Mutations in a minibinder designed against a DUF6751 family protein

Target, a DUF6751 family protein from Eubacteriales: MMLPHTITLWNRADDETYTRVVIDGVLWEESRGVQLRKNGVSADNGIFVTIPFESTPGSFVVRPQDFMAKGNISLEPKTAKDLLAVGAVIVSAADKFDFGSLPHWEVTGK

Starting binder: MEEFLEKAAKAPFSEHRPFRHEFIRAAEEVKAGRPSSKLAREIAAIFASEEAVERELAELRERGRKENPSGYFYAYAFEKTYEDIQRAKQ

This is the structural model for those sequences.
């Protein structure tokens, strides 16, 4: 069974333009909470996206400073401000697991 | 396997990634034919019966739908591992 969600990713180029990619068959998870730590209470919230390689287009890449949103969002942004206005979140980390039996990306957003 | 899934579902959001990696490692042990961890041995036992596999997949998907979207990840990983093993037997 494919994973149930769709996301829109905006890849950031060196000239700060954005290229929109829609990816089906991913898993978007979102949490709002707190966690007790040695230095007190901290927020335990964030956005975590699992993207199987089989769900990606051929030249797919995702990097920190890209933007993502749940669903198919048709915005063609001129600036990062446009992306924030539609509720897109910035990618803070992207890990590529291109080995083993389950190749996939693990993408974190804030 | 039920114990693992309940523990993973109750974990803080920041700890979901380690649980997923633990499951992937267990699945790799099963594929290698050397299930040494408790989780890997439980998965291997389920894989011995097609009926048990179908029942477990239905339960994992139901967890994803009703409780925690992470259930969909475990269903995906579980199914892909089983399919890989069955394909290797052909």
């Amino acid at each position: 069974m494919m994973l149930p969600h769709t996301i829109t990713l905006w890849n950031r180029a060196d000239d700060e333009t954005y290229t929109r990619v829609v990816i089906d068959g991913v898993l978007w998870e979102e949490s709002r909470g707190v966690q007790l730590r040695k230095n007190g209470v901290s927020a335990d919230n964030g956005i975590f996206v699992t993207i199987p390689f089989e769900s990606t287009p051929g030249s797919f890449v995702v990097r920190p400073q890209d933007f993502m949103a749940k669903g198919n969002i048709s915005l063609e942004p001129k600036t990062a401000k446009d992306l924030l206005a539609v509720g897109a979140v910035i990618v803070s980390a992207a890990d590529k697991f291109d080995f083993g039996s389950l190749p996939h990306w693990e993408v974190t957003g804030k | 396997m039920e114990e693992f899934l309940e523990k993973a579902a109750k974990a803080p959001f920041s700890e979901h990634r380690p649980f997923r990696h633990e499951f992937i490692r267990a699945a790799e042990e099963v594929k290698a034919g050397r299930p040494s961890s408790k989780l890997a041995r439980e998965i291997a036992a389920i894989f011995a019966s097609e009926e048990a596999v179908e029942r477990e997949l239905a339960e994992l998907r139901e967890r994803g739908r009703k409780e925690n979207p992470s259930g969909y990840f475990y269903a995906y990983a579980f199914e892909k591992t089983y399919e890989d093993i069955q394909r290797a037997k052909q």

Nothing here is measured in the lab: the structures are predicted, and each outcome reflects how the modelled interface scores.

Round 1. Mutating the binder's serine 14 to alanine and glutamate 79 to methionine scores level with the starting design, which remains the current lead. Ala14 only grazes target Asp44, and Met79 gives up a hydrogen bond to the backbone of target Met1. Neither original contact appears essential.

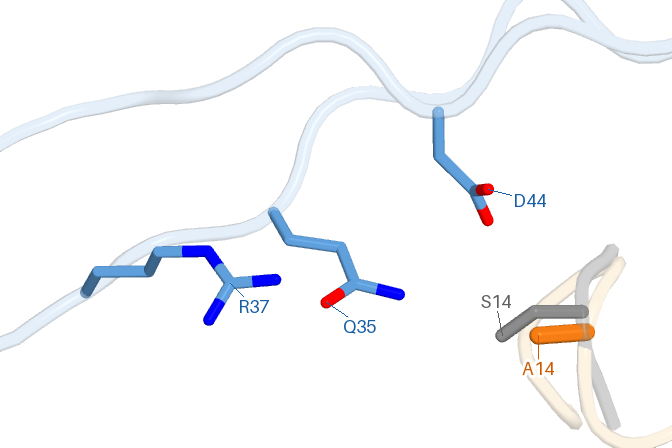
Serine 14 to alanine near target Gln35, Arg37 and Asp44, with the old side chain gray, the new one orange and target residues blue. Only one of the repeated predictions is pictured each time, with dashes for its possible hydrogen bonds; the text goes by what most predictions agree on, which may be fewer bonds.

Round 2. Proline 69 to glycine with phenylalanine 73 to glutamine scores below the current lead. Position 69 hardly meets the target either way, but Phe73 packs against target Thr50, whereas Gln73 only skims its surroundings. Lost aromatic packing or a more flexible start to helix 5 could be responsible.

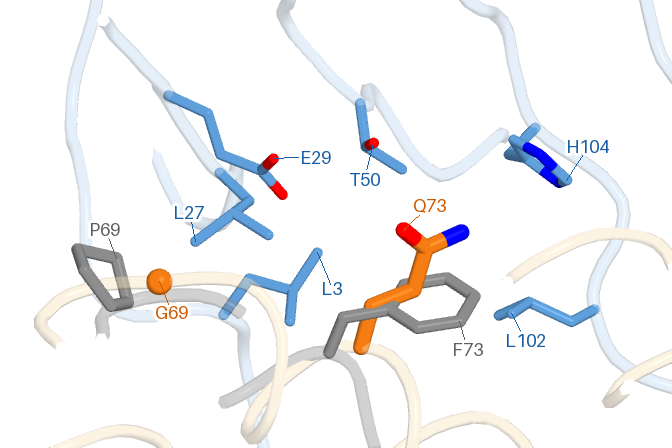
Proline 69 to glycine and phenylalanine 73 to glutamine, with target Leu27, Glu29, Thr50 and Leu102.

Round 3. With lysine 31 to arginine and glutamate 79 to proline, the design scores far below the current lead. Lys31 and Glu79 reach target Ser101 and Met1, respectively, but the variant cannot be placed reliably on the target. Proline probably disrupts helix 5, although the two mutations are not separated.

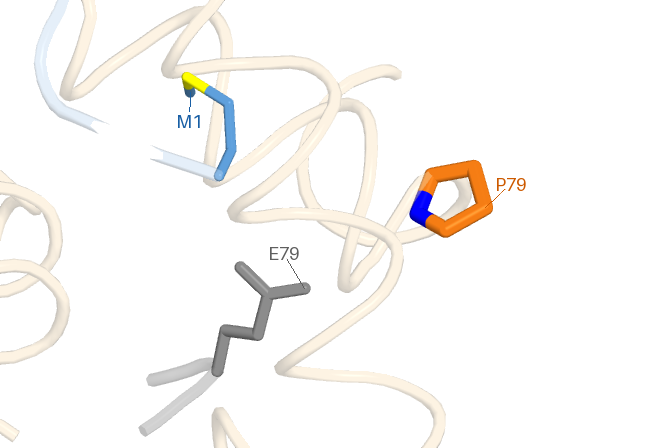
Glutamate 79 to proline near target Met1, with the variant overlaid on the earlier design's pose.

Round 4. Threonine 81 to isoleucine and isoleucine 85 to valine together score above the current lead and are carried forward. Thr81 has no lasting target contact, while Ile81 packs against target Ser101 and Leu102, plausibly covering the leucine with a compatible hydrophobic surface. Position 85 stays off the interface. Binder Lys31 and Asp84 now hydrogen-bond to target Ser101 and binder Phe73 reaches target Leu102, although binder Tyr76 loses its hydrogen bond to target Glu54.

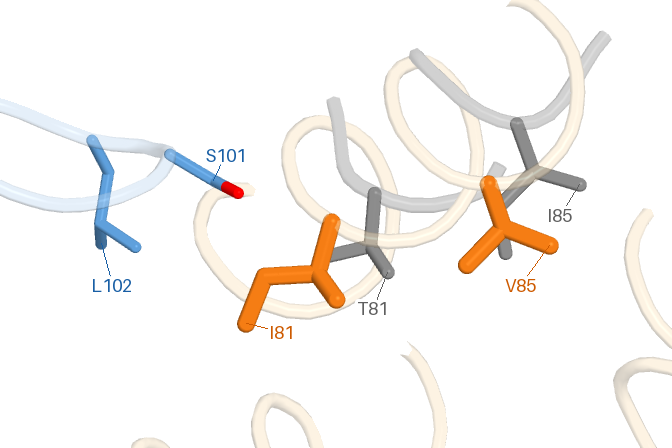
Threonine 81 to isoleucine and isoleucine 85 to valine, with target Ser101 and Leu102.

Round 5. Combining tyrosine 72 to isoleucine with alanine 77 to isoleucine scores far below the current lead. Ile72 still lies against target Pro4 and Leu27. Ile77 presses on target Leu102, which alanine only brushes, while binder Ile24 loses that leucine and binder Ile81 loses target Ser101. The extra bulk may displace these neighbors, and removing the ring at 72 may also cost.

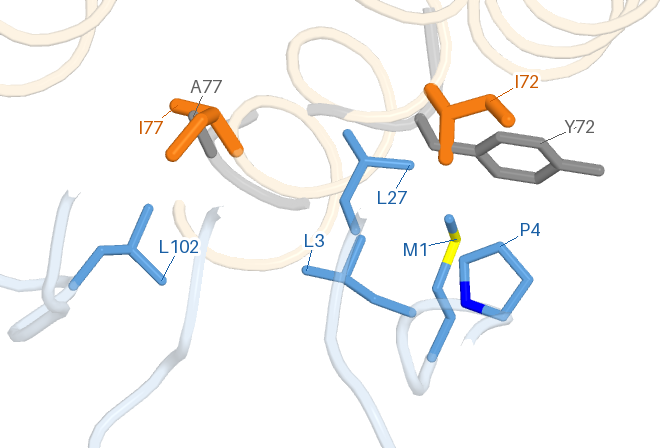
Tyrosine 72 and alanine 77 each to isoleucine, with target Pro4, Leu27 and Leu102.

Round 6. Arginine 17 to tyrosine, paired with tyrosine 76 to valine, scores below the current lead. Tyr17 keeps the packing on target Phe48 and Glu106 but, being uncharged, forfeits salt bridges to target Asp95 and Glu106. The shorter Val76 no longer reaches target Pro52, and binder Ile24, Lys80 and Ile81 all lose their packing on target Leu102. Either mutation could explain the drop.

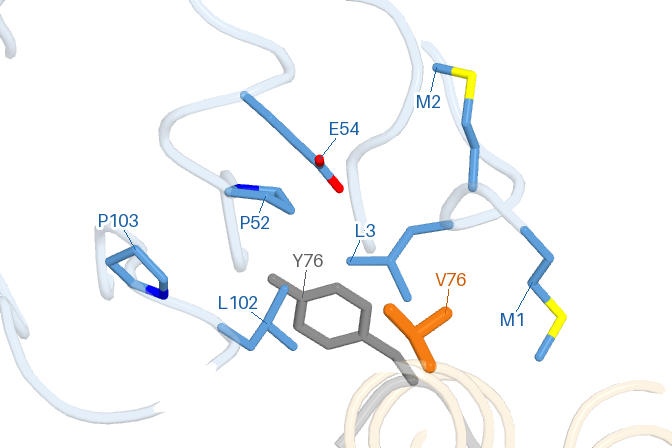
Tyrosine 76 to valine, with target Met1, Leu3, Pro52 and Leu102.

Round 7. Arginine 20 to lysine scores above the current lead and takes its place. Both side chains, in helix 2, form a salt bridge with target Glu29 and pack on target Phe48. Binder Ile81 and Asp84 even lose some packing on target Ser101, so the contacts do not explain the gain.

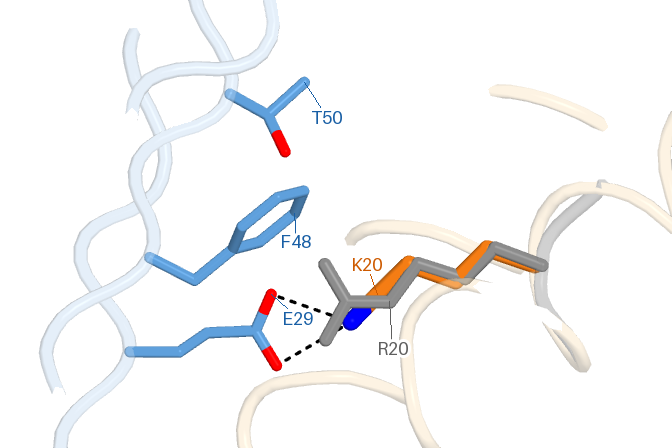
Arginine 20 to lysine, with target Glu29, Phe48 and Thr50.

Round 8. Alanine 48 to arginine plus aspartate 84 to glutamate scores on a par with the current lead, which is retained. Binder position 48, in helix 3, has no stable target contact before or after. The longer Glu84 preserves the hydrogen bond to target Ser101 and adds packing there, to no evident benefit.

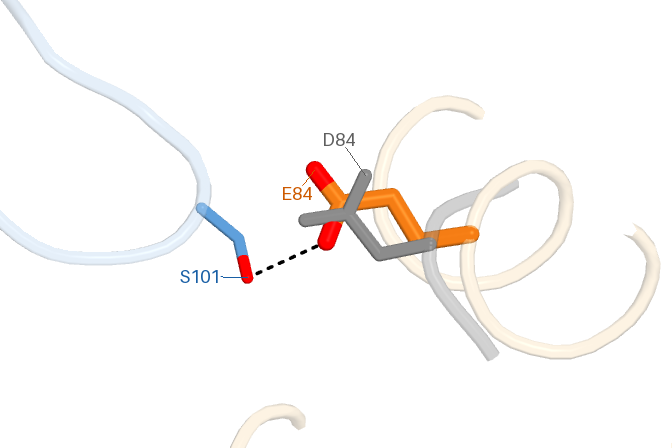
Aspartate 84 to glutamate beside target Ser101.

Round 9. On its own, alanine 77 to glutamate scores far below the current lead. Ala77 sits just within reach of target Leu102, and with glutamate the model finds no dependable binding arrangement. A larger, charged side chain probably fits poorly into this close, hydrophobic spot.

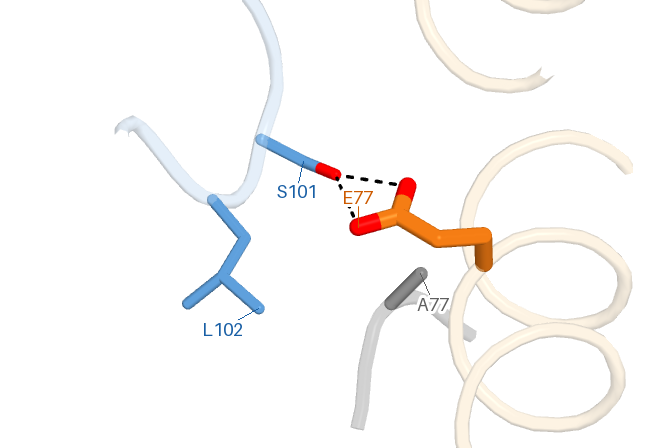
Alanine 77 to glutamate, with target Ser101 and Leu102.

Round 10. Aspartate 84 to glutamate alone scores about the same as the current lead and is not kept. Glu84 again hydrogen-bonds to target Ser101 and packs against it. Either acid seems to serve, and comparison with round 8 suggests that the arginine at binder position 48 matters little.

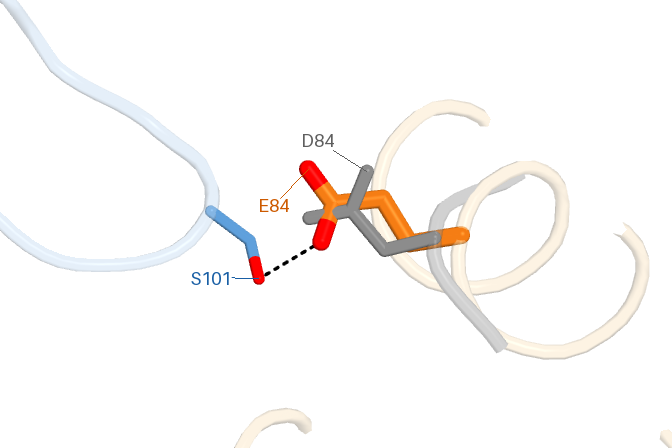
Aspartate 84 to glutamate as a single mutation, with target Ser101.

Round 11. Changing histidine 21 to phenylalanine gives a design that scores below the current lead. Both rings pack on target Phe97 and Glu106, but only histidine hydrogen-bonds to the glutamate. The likely cost is a carboxylate left against a nonpolar ring with one partner fewer.

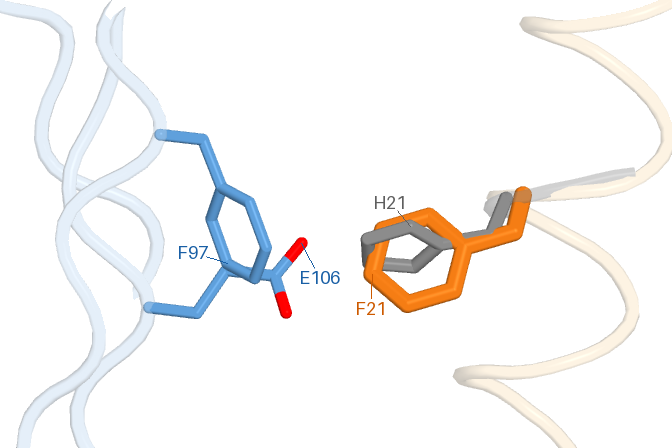
Histidine 21 to phenylalanine, with target Phe97 and Glu106.

Round 12. Glutamate 28 to asparagine together with lysine 31 to serine scores below the current lead. In helix 2, Glu28 hydrogen-bonds to the backbone of target Ser101, and Lys31 bonds to the same residue. Both replacements are polar but scarcely reach it, suggesting that length matters in at least one position.

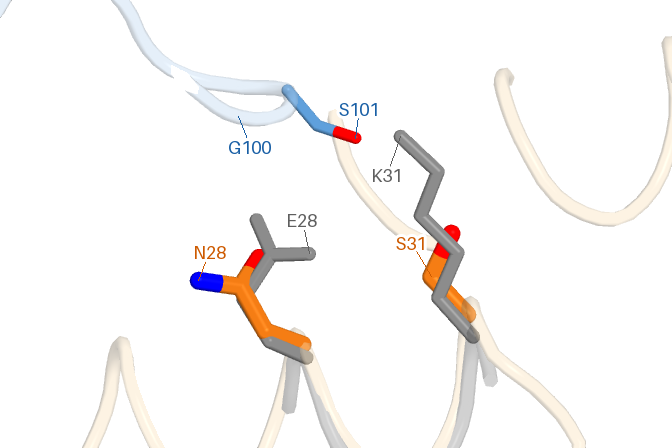
Glutamate 28 to asparagine and lysine 31 to serine, with target Gly100 and Ser101.

Round 13. When arginine 17 and isoleucine 81 both change to histidine, the design scores far below the current lead. Neither histidine holds a target contact, so the salt bridges to target Asp95 and Glu106 vanish along with Ile81's packing on target Leu102. The binder shifts, and its Lys31 and Asp84 lose their hydrogen bonds to target Ser101. Weakening two anchors at once probably unseats it.

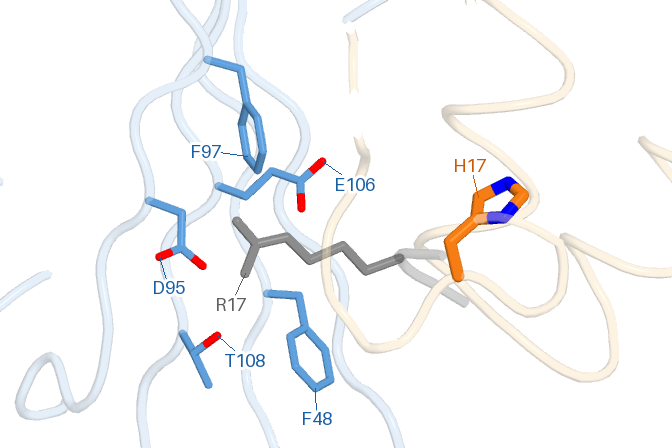
Arginine 17 to histidine, with target Phe48, Asp95 and Glu106.

Round 14. Proline 12 to arginine with serine 70 to histidine scores far below the current lead. Pro12, in a loop, has no persistent target contact at this stage; Arg12 packs on and hydrogen-bonds to target Gln35 but comes near the positive target Arg37. His70 keeps one hydrogen bond to target Glu29 and loses the backbone bond that Ser70 also makes. Charge repulsion, lost loop rigidity or the missing bond may outweigh the new contacts.

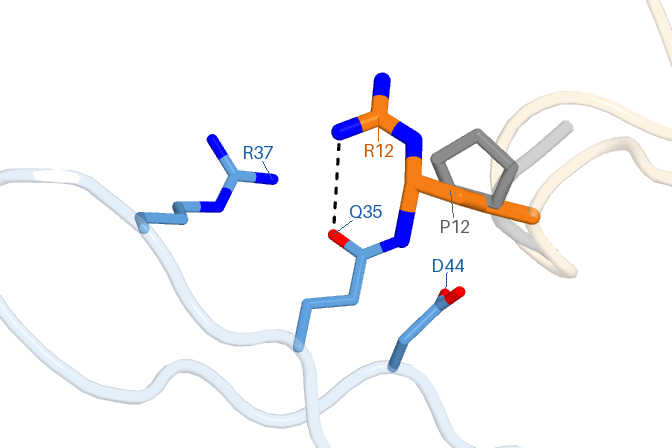
Proline 12 to arginine, with target Gln35, Arg37 and Asp44.

Round 15. The pairing of phenylalanine 13 to tyrosine and alanine 75 to threonine scores below the current lead. Phe13 nestles among target Glu29, Glu30, Ser31, Gly46, Ile47 and Phe48. Tyr13 gains a hydrogen bond to the backbone of target Phe48 but retains packing only on target Ser31 and Gly46, suggesting that the hydroxyl spoils a close fit. Thr75 adds packing on target Met1, and its own effect is unresolved.

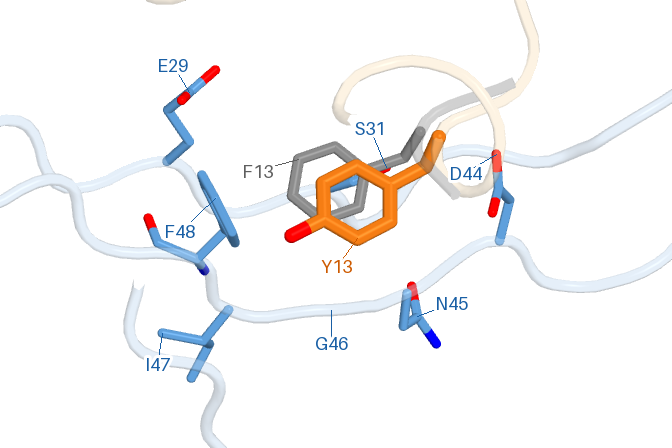
Phenylalanine 13 to tyrosine, with target Glu29, Ser31, Gly46, Ile47 and Phe48.

Round 16. Lysine 20 to phenylalanine and alanine 77 to glutamine jointly score below the current lead. Phe20 packs on target Leu27 and Phe48 but cannot replace the salt bridge to target Glu29. Gln77 moves up against target Leu102. Both the lost charge and crowding at 77, as suspected in rounds 5 and 9, are plausible causes.

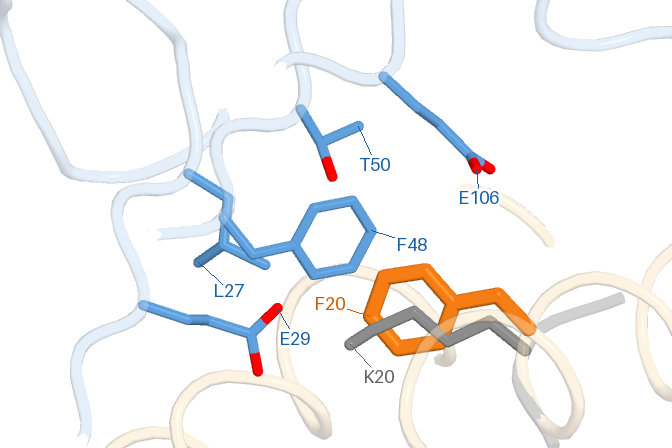
Lysine 20 to phenylalanine, with target Leu27, Glu29 and Phe48.

Round 17. Arginine 61 to methionine with glutamate 79 to tryptophan scores above the current lead, and both mutations are adopted. Arg61, in helix 4, and Glu79 contact target Met1, the glutamate also through a hydrogen bond. Their replacements both pack on target Met2, and binder Ile81 and Asp84 regain packing on target Ser101. Nonpolar side chains likely suit this methionine, though the credit cannot be divided. Methionine at 79 brings no gain in round 1, so hydrophobicity there may not suffice.

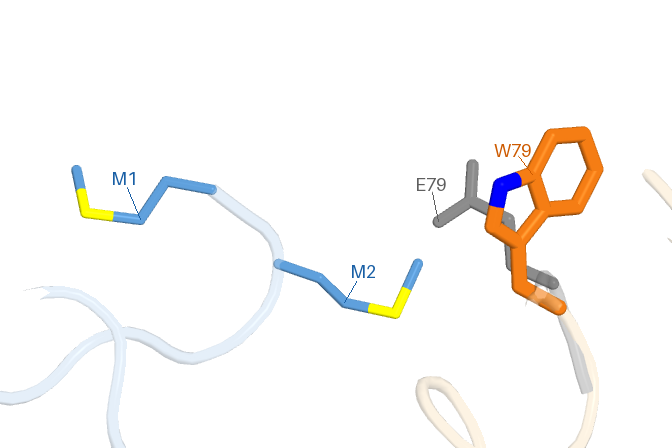
Glutamate 79 to tryptophan, with target Met1 and Met2.

Round 18. Tyrosine 72 to phenylalanine plus phenylalanine 73 to lysine scores far below the current lead. Phe72 preserves the packing on target Pro4 and Leu27. Lys73 leaves target Thr50 for target Leu27 and a salt bridge with target Glu29, while binder Phe13 loses contacts with target Glu29, Glu30 and Asp44. As in round 2, removing the ring at 73 is a likely cause, though the lost hydroxyl at 72 may contribute.

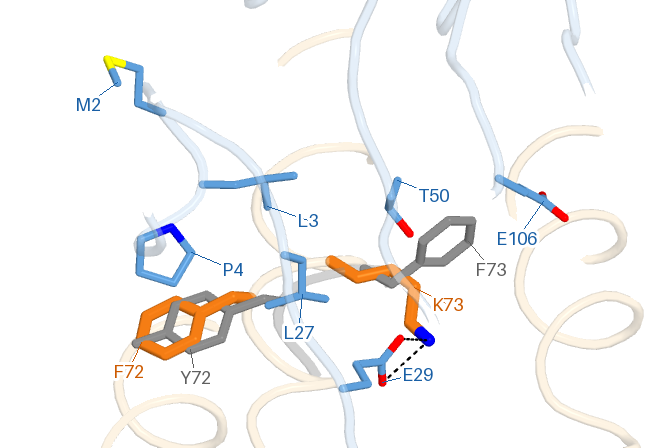
Tyrosine 72 to phenylalanine and phenylalanine 73 to lysine, with target Pro4, Leu27, Glu29 and Thr50.

The best design is that of round 17, which carries Lys20, Met61, Trp79, Ile81 and Val85. It scores far above the starting binder, and its interface is predicted with confidence.

Final binder: MEEFLEKAAKAPFSEHRPFKHEFIRAAEEVKAGRPSSKLAREIAAIFASEEAVERELAELMERGRKENPSGYFYAYAFWKIYEDVQRAKQ

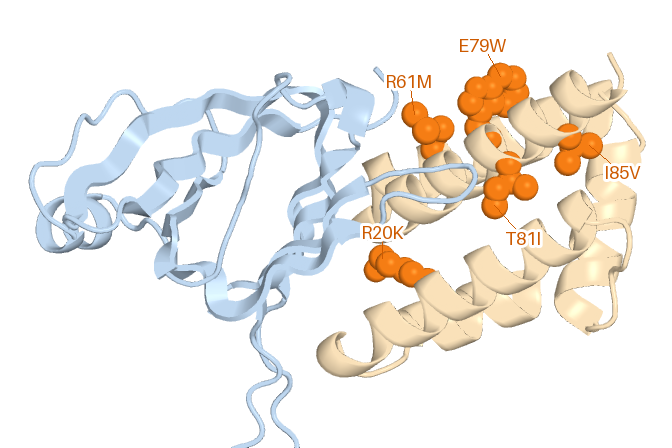
The final complex, with the target pale blue, the binder pale orange and side chains that differ from the start as orange spheres.

The predictions favor an interface carried by binder helices 2 and 5. In helix 2, they favor Phe13 fitted among target residues 29–31 and 46–48, Arg17 facing target Asp95 and Glu106, Lys20 facing target Glu29, and a hydrogen-bonding His21 at target Glu106. In helix 5, they favor Ser70 at target Glu29, aromatic rings at 72, 73 and 76, a small alanine at 77, and a hydrophobic Ile81 against target Leu102. Long polar residues at binder positions 28 and 31 and either acid at 84 suit target Ser101, while binder Met61 and Trp79 together cover target Met2. Much of this is inferred from paired mutations.

The modelled outcomes argue against bulk or charge at binder position 77, proline within helix 5, tyrosine at 13, polar replacements for Phe73, a positive charge near target Arg37, and removing the binder's partners for the target's acidic residues.